# Fitting an antibody to ribosomal protein bL21

How can a binder cover a patch of hydrophobic side chains while satisfying the polar groups around it? This site on the bacterial large ribosomal subunit protein bL21 mixes leucines and isoleucines with glutamines and exposed backbone. All structures here are computed, and every verdict on binding is a prediction from a modeled interface, not a measurement.

Target: MYAIIQTGGKQYRVENGTRLSVEKLPQELGAEVQIPEVLLINGDNGSGLQIGQPFVANSKVVAKVVRHFRADKVIIFKKRSKKGYKKMQGHRQNLTEIEVKEISL

Starting antibody Fv: VH: EVQLVESGAEVKKPGSSVKVSCKASGYTFRIYVTHWVRQAPGQGLEWMGGILLLIDEAYYAQKFQGRVTITADESTSTAYMELSSLRSEDTAVYYCARLLTQPGGDMDVWGQGTTVTVSS VL: QSALTQPASVSGSLGQSVTISCTGTSSDIGKFLSISWYQQHPGKAPNLMIYETTRQSGVSNRFSGSKSGNTASLTISGLQAEDEADYYCSSSVTSTTFVFGGGTKLTVL

A model of the two together, with the target as the first chain:
């Protein structure tokens, strides 16, 4: 059984036990959170495929907040071919690691 | 603003094909089905098929299976419907639409319609 | 043929009520997920009026939808001249597929 969820404007394929990093969530460490935006749930052996338009009604995807952290620093180059322009930027996103605990209909 | 904008009217000869485009804006294109619905002059609405980029699947009404190909380009948020082996009875207005298909779903959105005329 | 059957036309006088029926016609009759009603005036795209029994925003309470067994019904009470249009029932056969009824022309006398 897997689901496709949406959080922070991005879509993720998840199963029970999946750990993933998403845009920072407000919940505390160890909190269990029901994911509100579930785009699809596919049952075992292909039975029970539910495709939302856009979200699956009466679905349940629960994740546990594992940690909050900041992503490693990323240096962004911008180059303009005409003038050889270069710009370096440091960027760090605030992220939350979650573990999927339950996927059910 | 949520909208669907279709390509312009087309005049085609029998035996040729037509490809109608439908550009979406104001919403996340890949997570909704884009449907195609046609209406011949003086006739009812016919669902032709649709596409869902989230899982890269296209769906077809049995009547059009084998003659219609529905595709989409996520980078331009554009759906396409191609109908081949055109006949005079394919003369119709072709709509693209995002349809309300479940409780709490988002509002219906319709393209303006594309007139396709098939004449010899 | 459409899997949803509607009468080709119905008529009613100003101020009266009319009911438009929509009946499944295939061996899979019990499989429709939802029934919706669209209004279409000449030269325009259809307008969704009712999803199941829920009126869409801006739709008069003179319009009501019901469903019993394999038949859905649209009732329009207090008929007005602007109600003269074509009416379609539709169903989401699955979450990703769809079907329209044959349509009903409403004439207001």

Numbering runs sequentially along each chain. Initially, VH Ile31, Tyr32, Leu52, Leu54 and Ile55 together cover target Ile4, Leu39, Leu40, Ile51 and Pro54, while VH Arg30, VH Gln102 and VL Ser95 supply hydrogen bonds. Each step is compared with the baseline, the best design so far.

## CDR-L3 and the strand around target Ile51

Step 1 makes VL S95Q, and predicted binding is weaker. Serine rests against target Ile51 and hydrogen-bonds to its backbone, whereas the glutamine variant cannot be placed reliably. The longer side chain may not fit this arrangement, and the baseline stays.

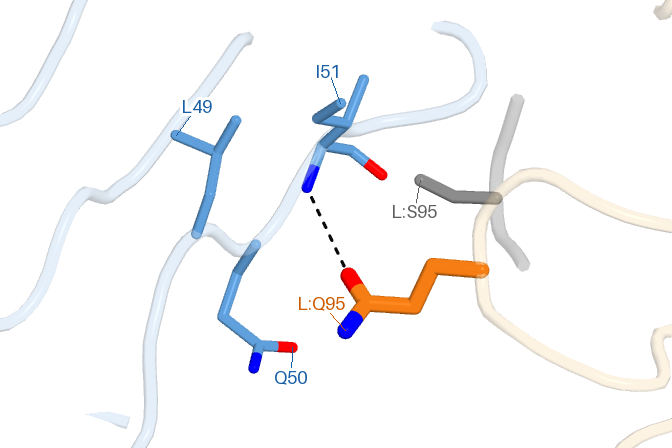
VL S95Q beside target Leu49, Gln50 and Ile51, with the old side chain gray, the new one orange and target residues blue. These views use one predicted model apiece and draw its polar contacts as dashes; only those that persist from model to model count as bonds in the text.

Step 2 pairs VL V93L with VL S95I, and predicted affinity is higher. Ile95 gives up the backbone bond but still packs against target Ile51, a natural hydrophobic partner, while position 93 has no stable contact either way. The antibody shifts, bringing VH Leu54 onto target Leu40 and taking VL Thr96 off Ile51. Neither substitution can be credited alone, and both enter the baseline.

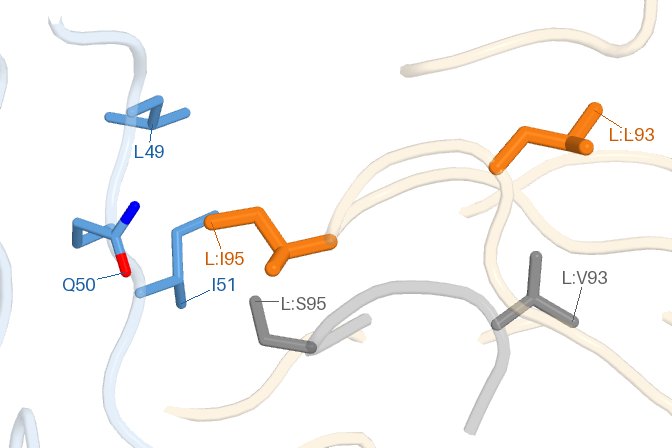
VL S95I and V93L with target Leu49, Gln50 and Ile51.

## CDR-H1, CDR-H2 and CDR-L1

Step 3, VH Y32Q with VH L52N, scores far below the baseline. Tyr32 lies against target Gln53 and Leu52 against target Ile51, but with both replaced no dependable pose emerges. Polar amides probably cover these surfaces poorly, and the pair is discarded.

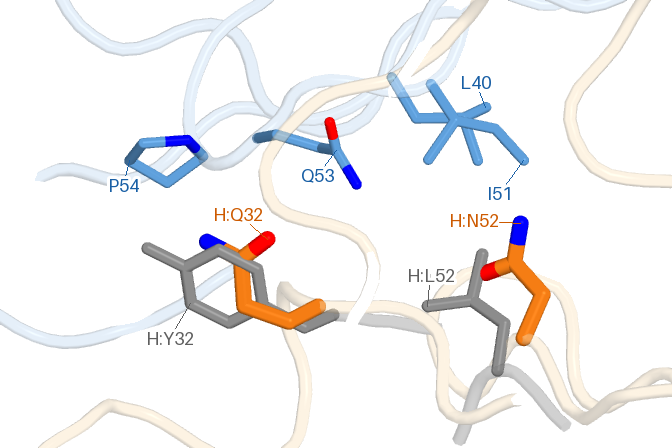
VH L52N and Y32Q, overlaid on the earlier pose, with target Leu40, Ile51, Gln53 and Pro54.

In step 4, VH I31T is expected to reduce affinity sharply. Isoleucine in CDR-H1 meets target Leu39, while the threonine variant has no convincing placement. Threonine keeps the branched shape but is smaller and polar, suggesting that nonpolar bulk matters here. Ile31 stays.

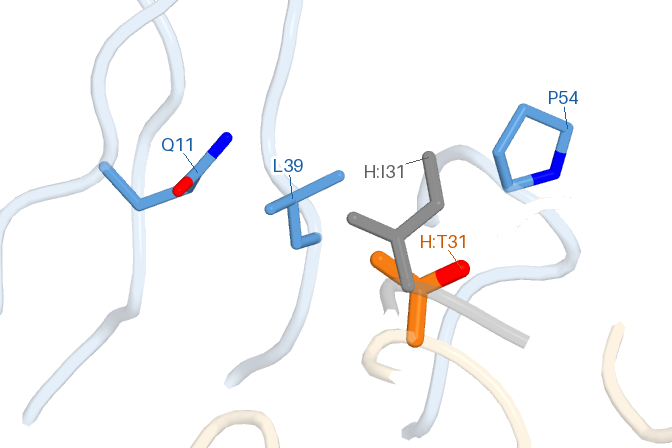
VH I31T with target Gln11, Leu39 and Pro54.

Step 5 introduces VL I29L, and predicted binding is much weaker. This CDR-L1 isoleucine has no lasting target contact, so contacts do not explain why the variant lacks a reliable pose. Moving the side-chain branch might disturb the loop's internal packing. Ile29 is retained.

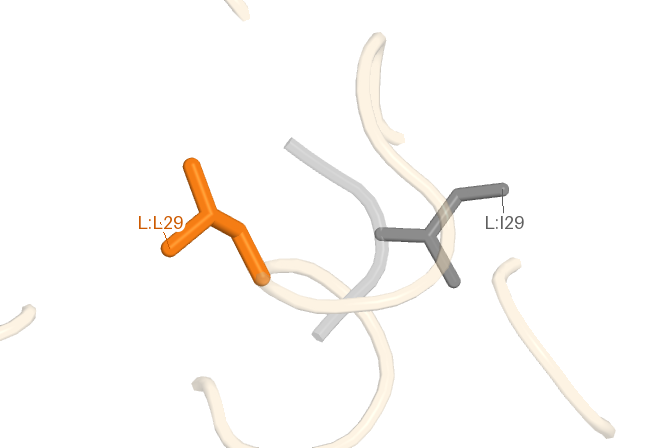
VL I29L overlaid on the earlier pose, with no target residue close enough to draw.

## CDR-H3 and the polar contacts

Step 6 combines VH Q102G with VL I95S and scores about level with the baseline. Glycine loses the glutamine's packing against target Gly52 and Gln53 and its bond to the Phe55 backbone, while Ser95 regains the bond to the target Ile51 backbone. The pose moves, with VH Ile31 reaching target Gln11 and VH Leu54 leaving target Leu40. Gains may offset losses, and neither substitution is kept.

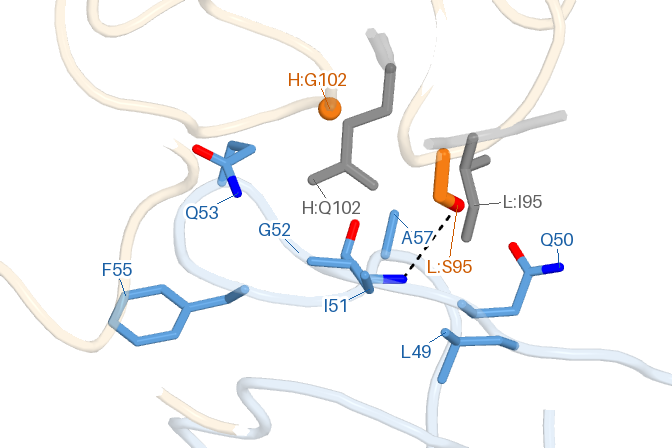
VL I95S and VH Q102G with target Leu49 through Gln53, Phe55 and Ala57.

In step 7, VH R30N is predicted to be severely damaging. The CDR-H1 arginine hydrogen-bonds to target Gln11, and the asparagine variant yields no trustworthy complex. This alone does not show whether losing arginine or adding asparagine is responsible. Arg30 remains.

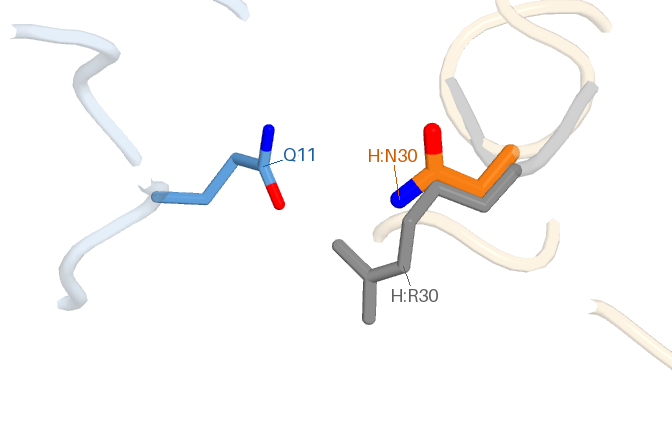
VH R30N overlaid on the earlier pose, with target Gln11.

Step 8 makes VH Y32W and VH T101H, and predicted affinity is far lower. Both original residues engage target Gln53, Tyr32 by packing and Thr101 through backbone and side-chain hydrogen bonds. The variant's placement is uncertain, perhaps because larger rings crowd that glutamine, and both substitutions are dropped.

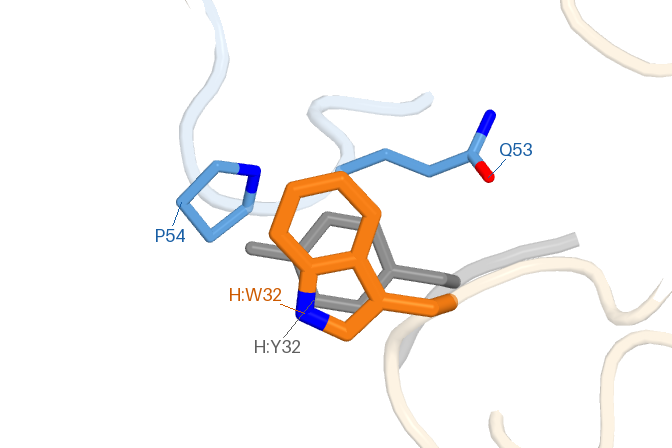
VH Y32W with target Gln53 and Pro54.

Step 9, VH T101S with VH D106N, scores far below the baseline. Alongside the Thr101 bonds, Asp106 pairs its backbone with that of target Gln53. The replacements could in principle keep these bonds, yet no reliable pose results. The threonine methyl or aspartate charge may help shape CDR-H3, and both residues stay.

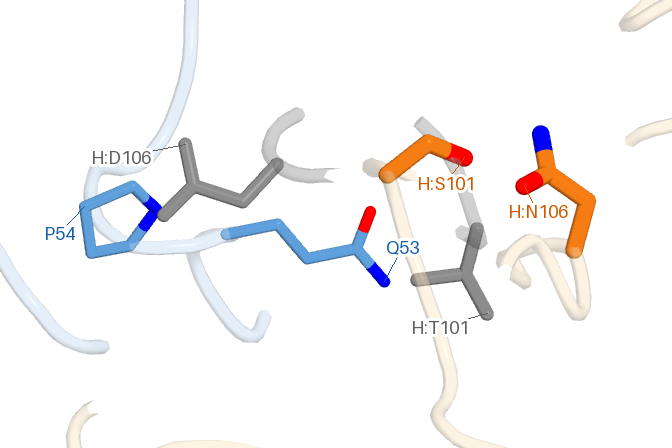
VH T101S and D106N with target Gln53 and Pro54.

In step 10, VH M107K is predicted to be advantageous. Neither methionine nor lysine at this CDR-H3 position touches the target consistently, so the contacts leave the gain unexplained. Lys107 joins the baseline.

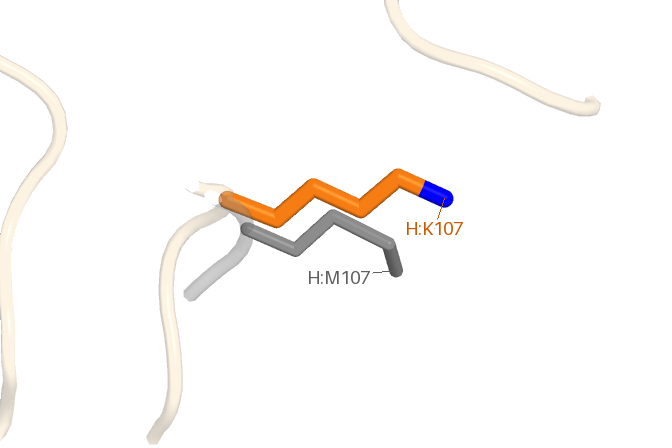
VH M107K, with no target residue close enough to draw.

## The VL side of the interface

Step 11 makes VL I95Q, and predicted binding is stronger. In the current baseline, isoleucine packs against target Leu49 and Ile51. Glutamine keeps both contacts, adds target Gln50 and hydrogen-bonds to the Ile51 backbone, apparently combining reach with a polar tip suited to a strand edge. It is carried forward. The same residue scores below serine in step 1, so its value seems to depend on the surrounding design.

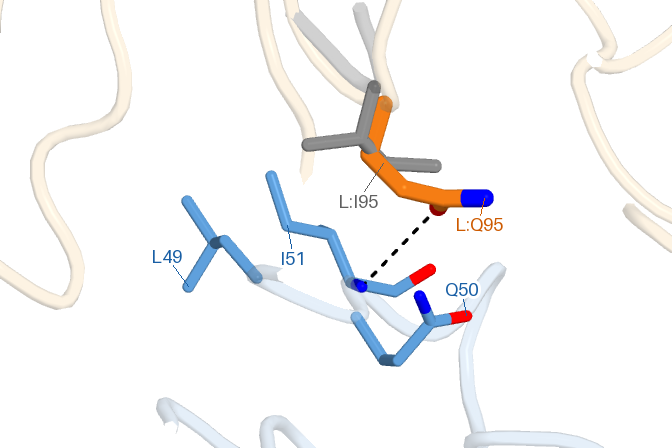
VL I95Q with target Leu49, Gln50 and Ile51.

In step 12, VL I35N leaves predicted affinity about the same. Neither residue at this CDR-L1 position holds a target contact. Elsewhere, VL Gln95 gains a bond to target Gln50, but it and VH Ile55 lose target Leu49, and VH Gln102 stops packing against target Gln53. The baseline is unchanged.

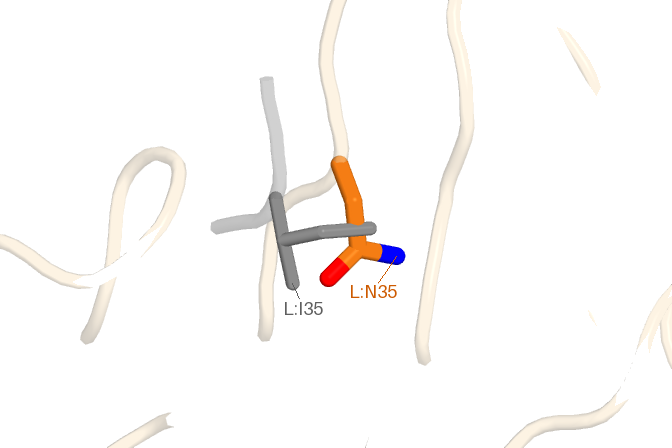
VL I35N, with no target residue close enough to draw.

Step 13, VL L93V with VL T96V, is predicted to be tolerated without a gain. Val96 packs against target Ile51, where threonine only grazes Leu49 and Ile51, but VH Gln102 loses its packing with target Gln53. Position 93 still has no stable contact. The pair is not adopted.

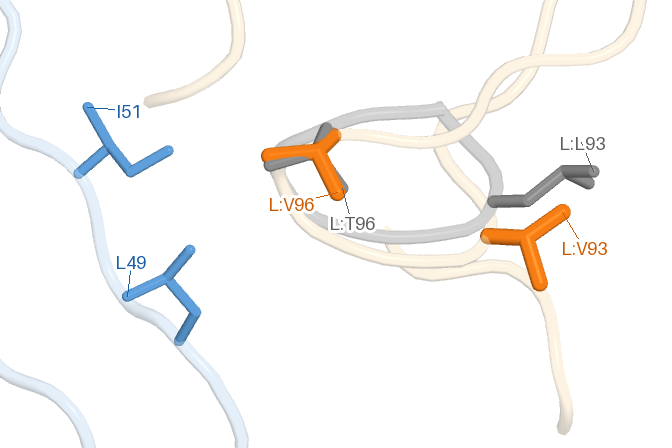
VL T96V and L93V with target Leu49 and Ile51.

## Around target Gln11 and Gln53

Step 14 joins VH R30T to VH L100A and is expected to reduce affinity. Thr30 only brushes target Gln11, losing the arginine's bond, and Ala100 loses the leucine's faint contact with target Gln53. VH Thr101 and the VH Gln102 backbone also give up bonds to Gln53. New bonds from the VH Val33 backbone to Gln53 and from Gln102 to the target Gly52 backbone apparently fail to compensate, and the pair is rejected.

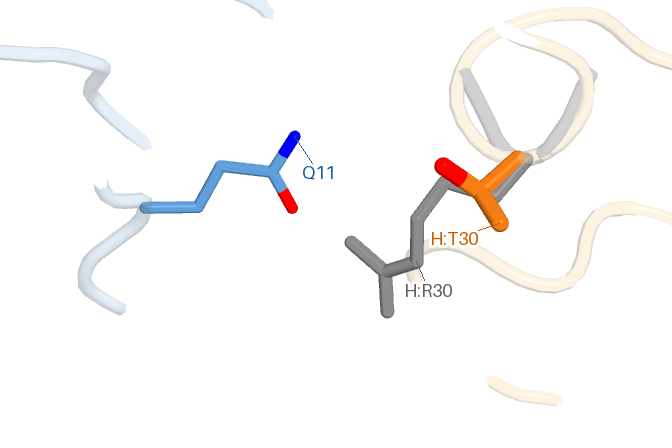
VH R30T with target Gln11.

With VH L100R and VL Q95S in step 15, predicted binding is essentially unchanged. Arg100 makes no lasting contact, while Ser95 trades packing against target Leu49 for a bond to its backbone and keeps the Gln50 and Ile51 contacts. The Thr101 bonds again give way to the new Val33 and Gln102 bonds. VH Tyr32 leaves target Pro54, and VL Thr96 meets Ile51. These exchanges may balance, and the baseline stands.

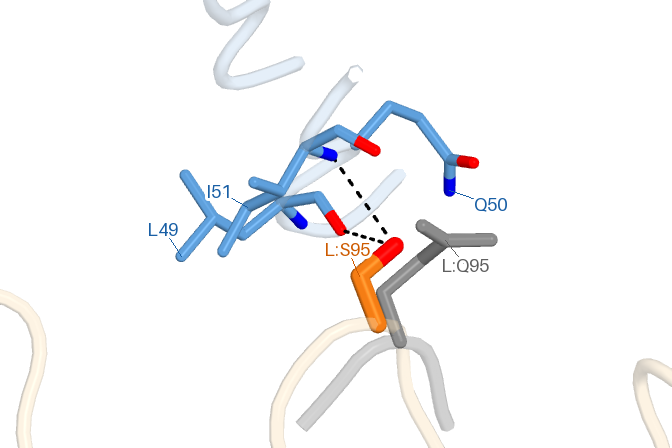
VL Q95S with target Leu49, Gln50 and Ile51.

Step 16, VH R30S, scores on a par with the baseline. Serine loses the bond to target Gln11 and makes no steady replacement, so that bond seems dispensable here. The drop in step 7 may therefore reflect asparagine itself or the earlier baseline, and the drop in step 14 cannot simply be blamed on this bond. Arg30 is kept.

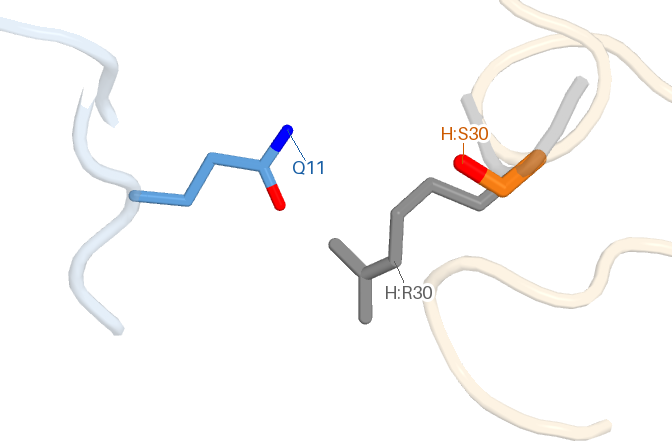
VH R30S with target Gln11.

## CDR-L1 and CDR-L2

In step 17, VL I35L is predicted to be neutral. Neither isomer engages the target steadily, and the baseline keeps isoleucine.

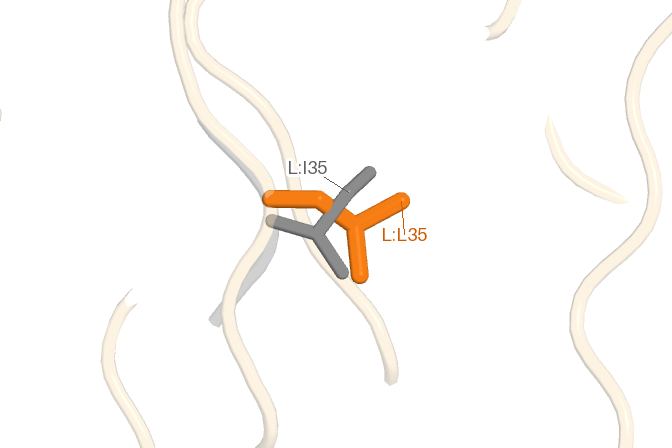
VL I35L, with no target residue close enough to draw.

Step 18 combines VL I35M with VL Q56P in CDR-L2, and predicted affinity is about the same. Both positions lack stable target contacts before and after, which may explain their tolerance. Neither substitution is retained.

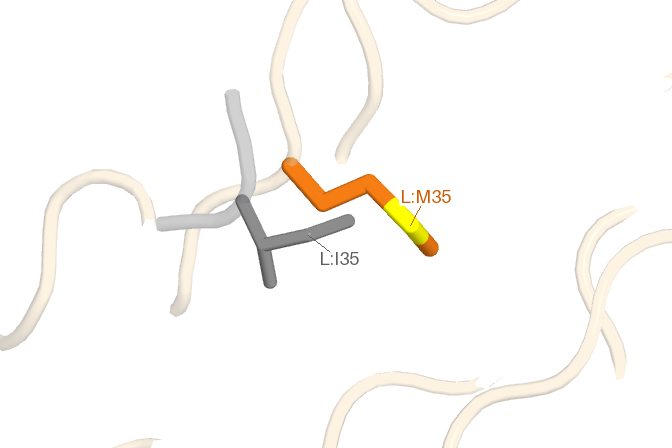
VL I35M, with no target residue close enough to draw.

## The whole interface

The best design comes from step 11 and carries VH M107K, VL V93L and VL S95Q relative to the start. Its predicted binding is far stronger than the starting antibody's, with moderate confidence in the modeled interface.

Final design: VH: EVQLVESGAEVKKPGSSVKVSCKASGYTFRIYVTHWVRQAPGQGLEWMGGILLLIDEAYYAQKFQGRVTITADESTSTAYMELSSLRSEDTAVYYCARLLTQPGGDKDVWGQGTTVTVSS VL: QSALTQPASVSGSLGQSVTISCTGTSSDIGKFLSISWYQQHPGKAPNLMIYETTRQSGVSNRFSGSKSGNTASLTISGLQAEDEADYYCSSSLTQTTFVFGGGTKLTVL

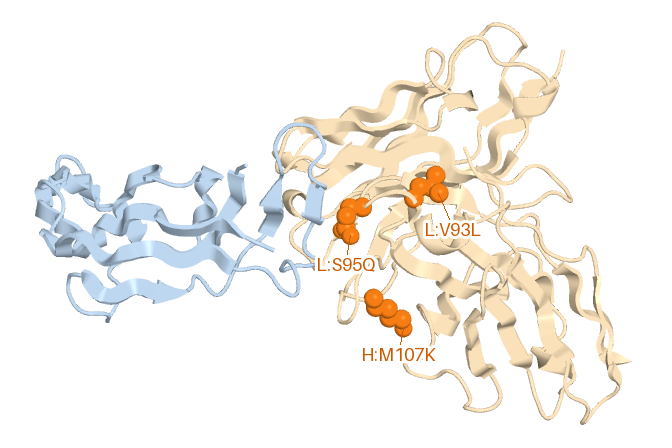
The final complex, with the target pale blue, the binder pale orange and side chains that differ from the start as orange spheres.

The predictions favor nonpolar side chains at VH 31, 33, 52, 54 and 55 over target Ile4, Leu39, Leu40, Leu49, Ile51 and Pro54, although only position 31 is tested alone. Around target Gln53, they favor VH Tyr32 for packing and a CDR-H3 that offers hydrogen bonds from Leu99, Thr101, Gln102 and Asp106, many through backbone. At VL 95, glutamine suits the target strand once VL Leu93 and VH Lys107 are present, with serine a plausible alternative.

The predictions argue against threonine at VH 31, asparagine at VH 30, leucine at VL 29, and the paired substitutions that disturb VH Tyr32, Leu52, Thr101 or Asp106. VL 35 accepts varied side chains, but other positions without direct contacts can move predicted affinity in either direction.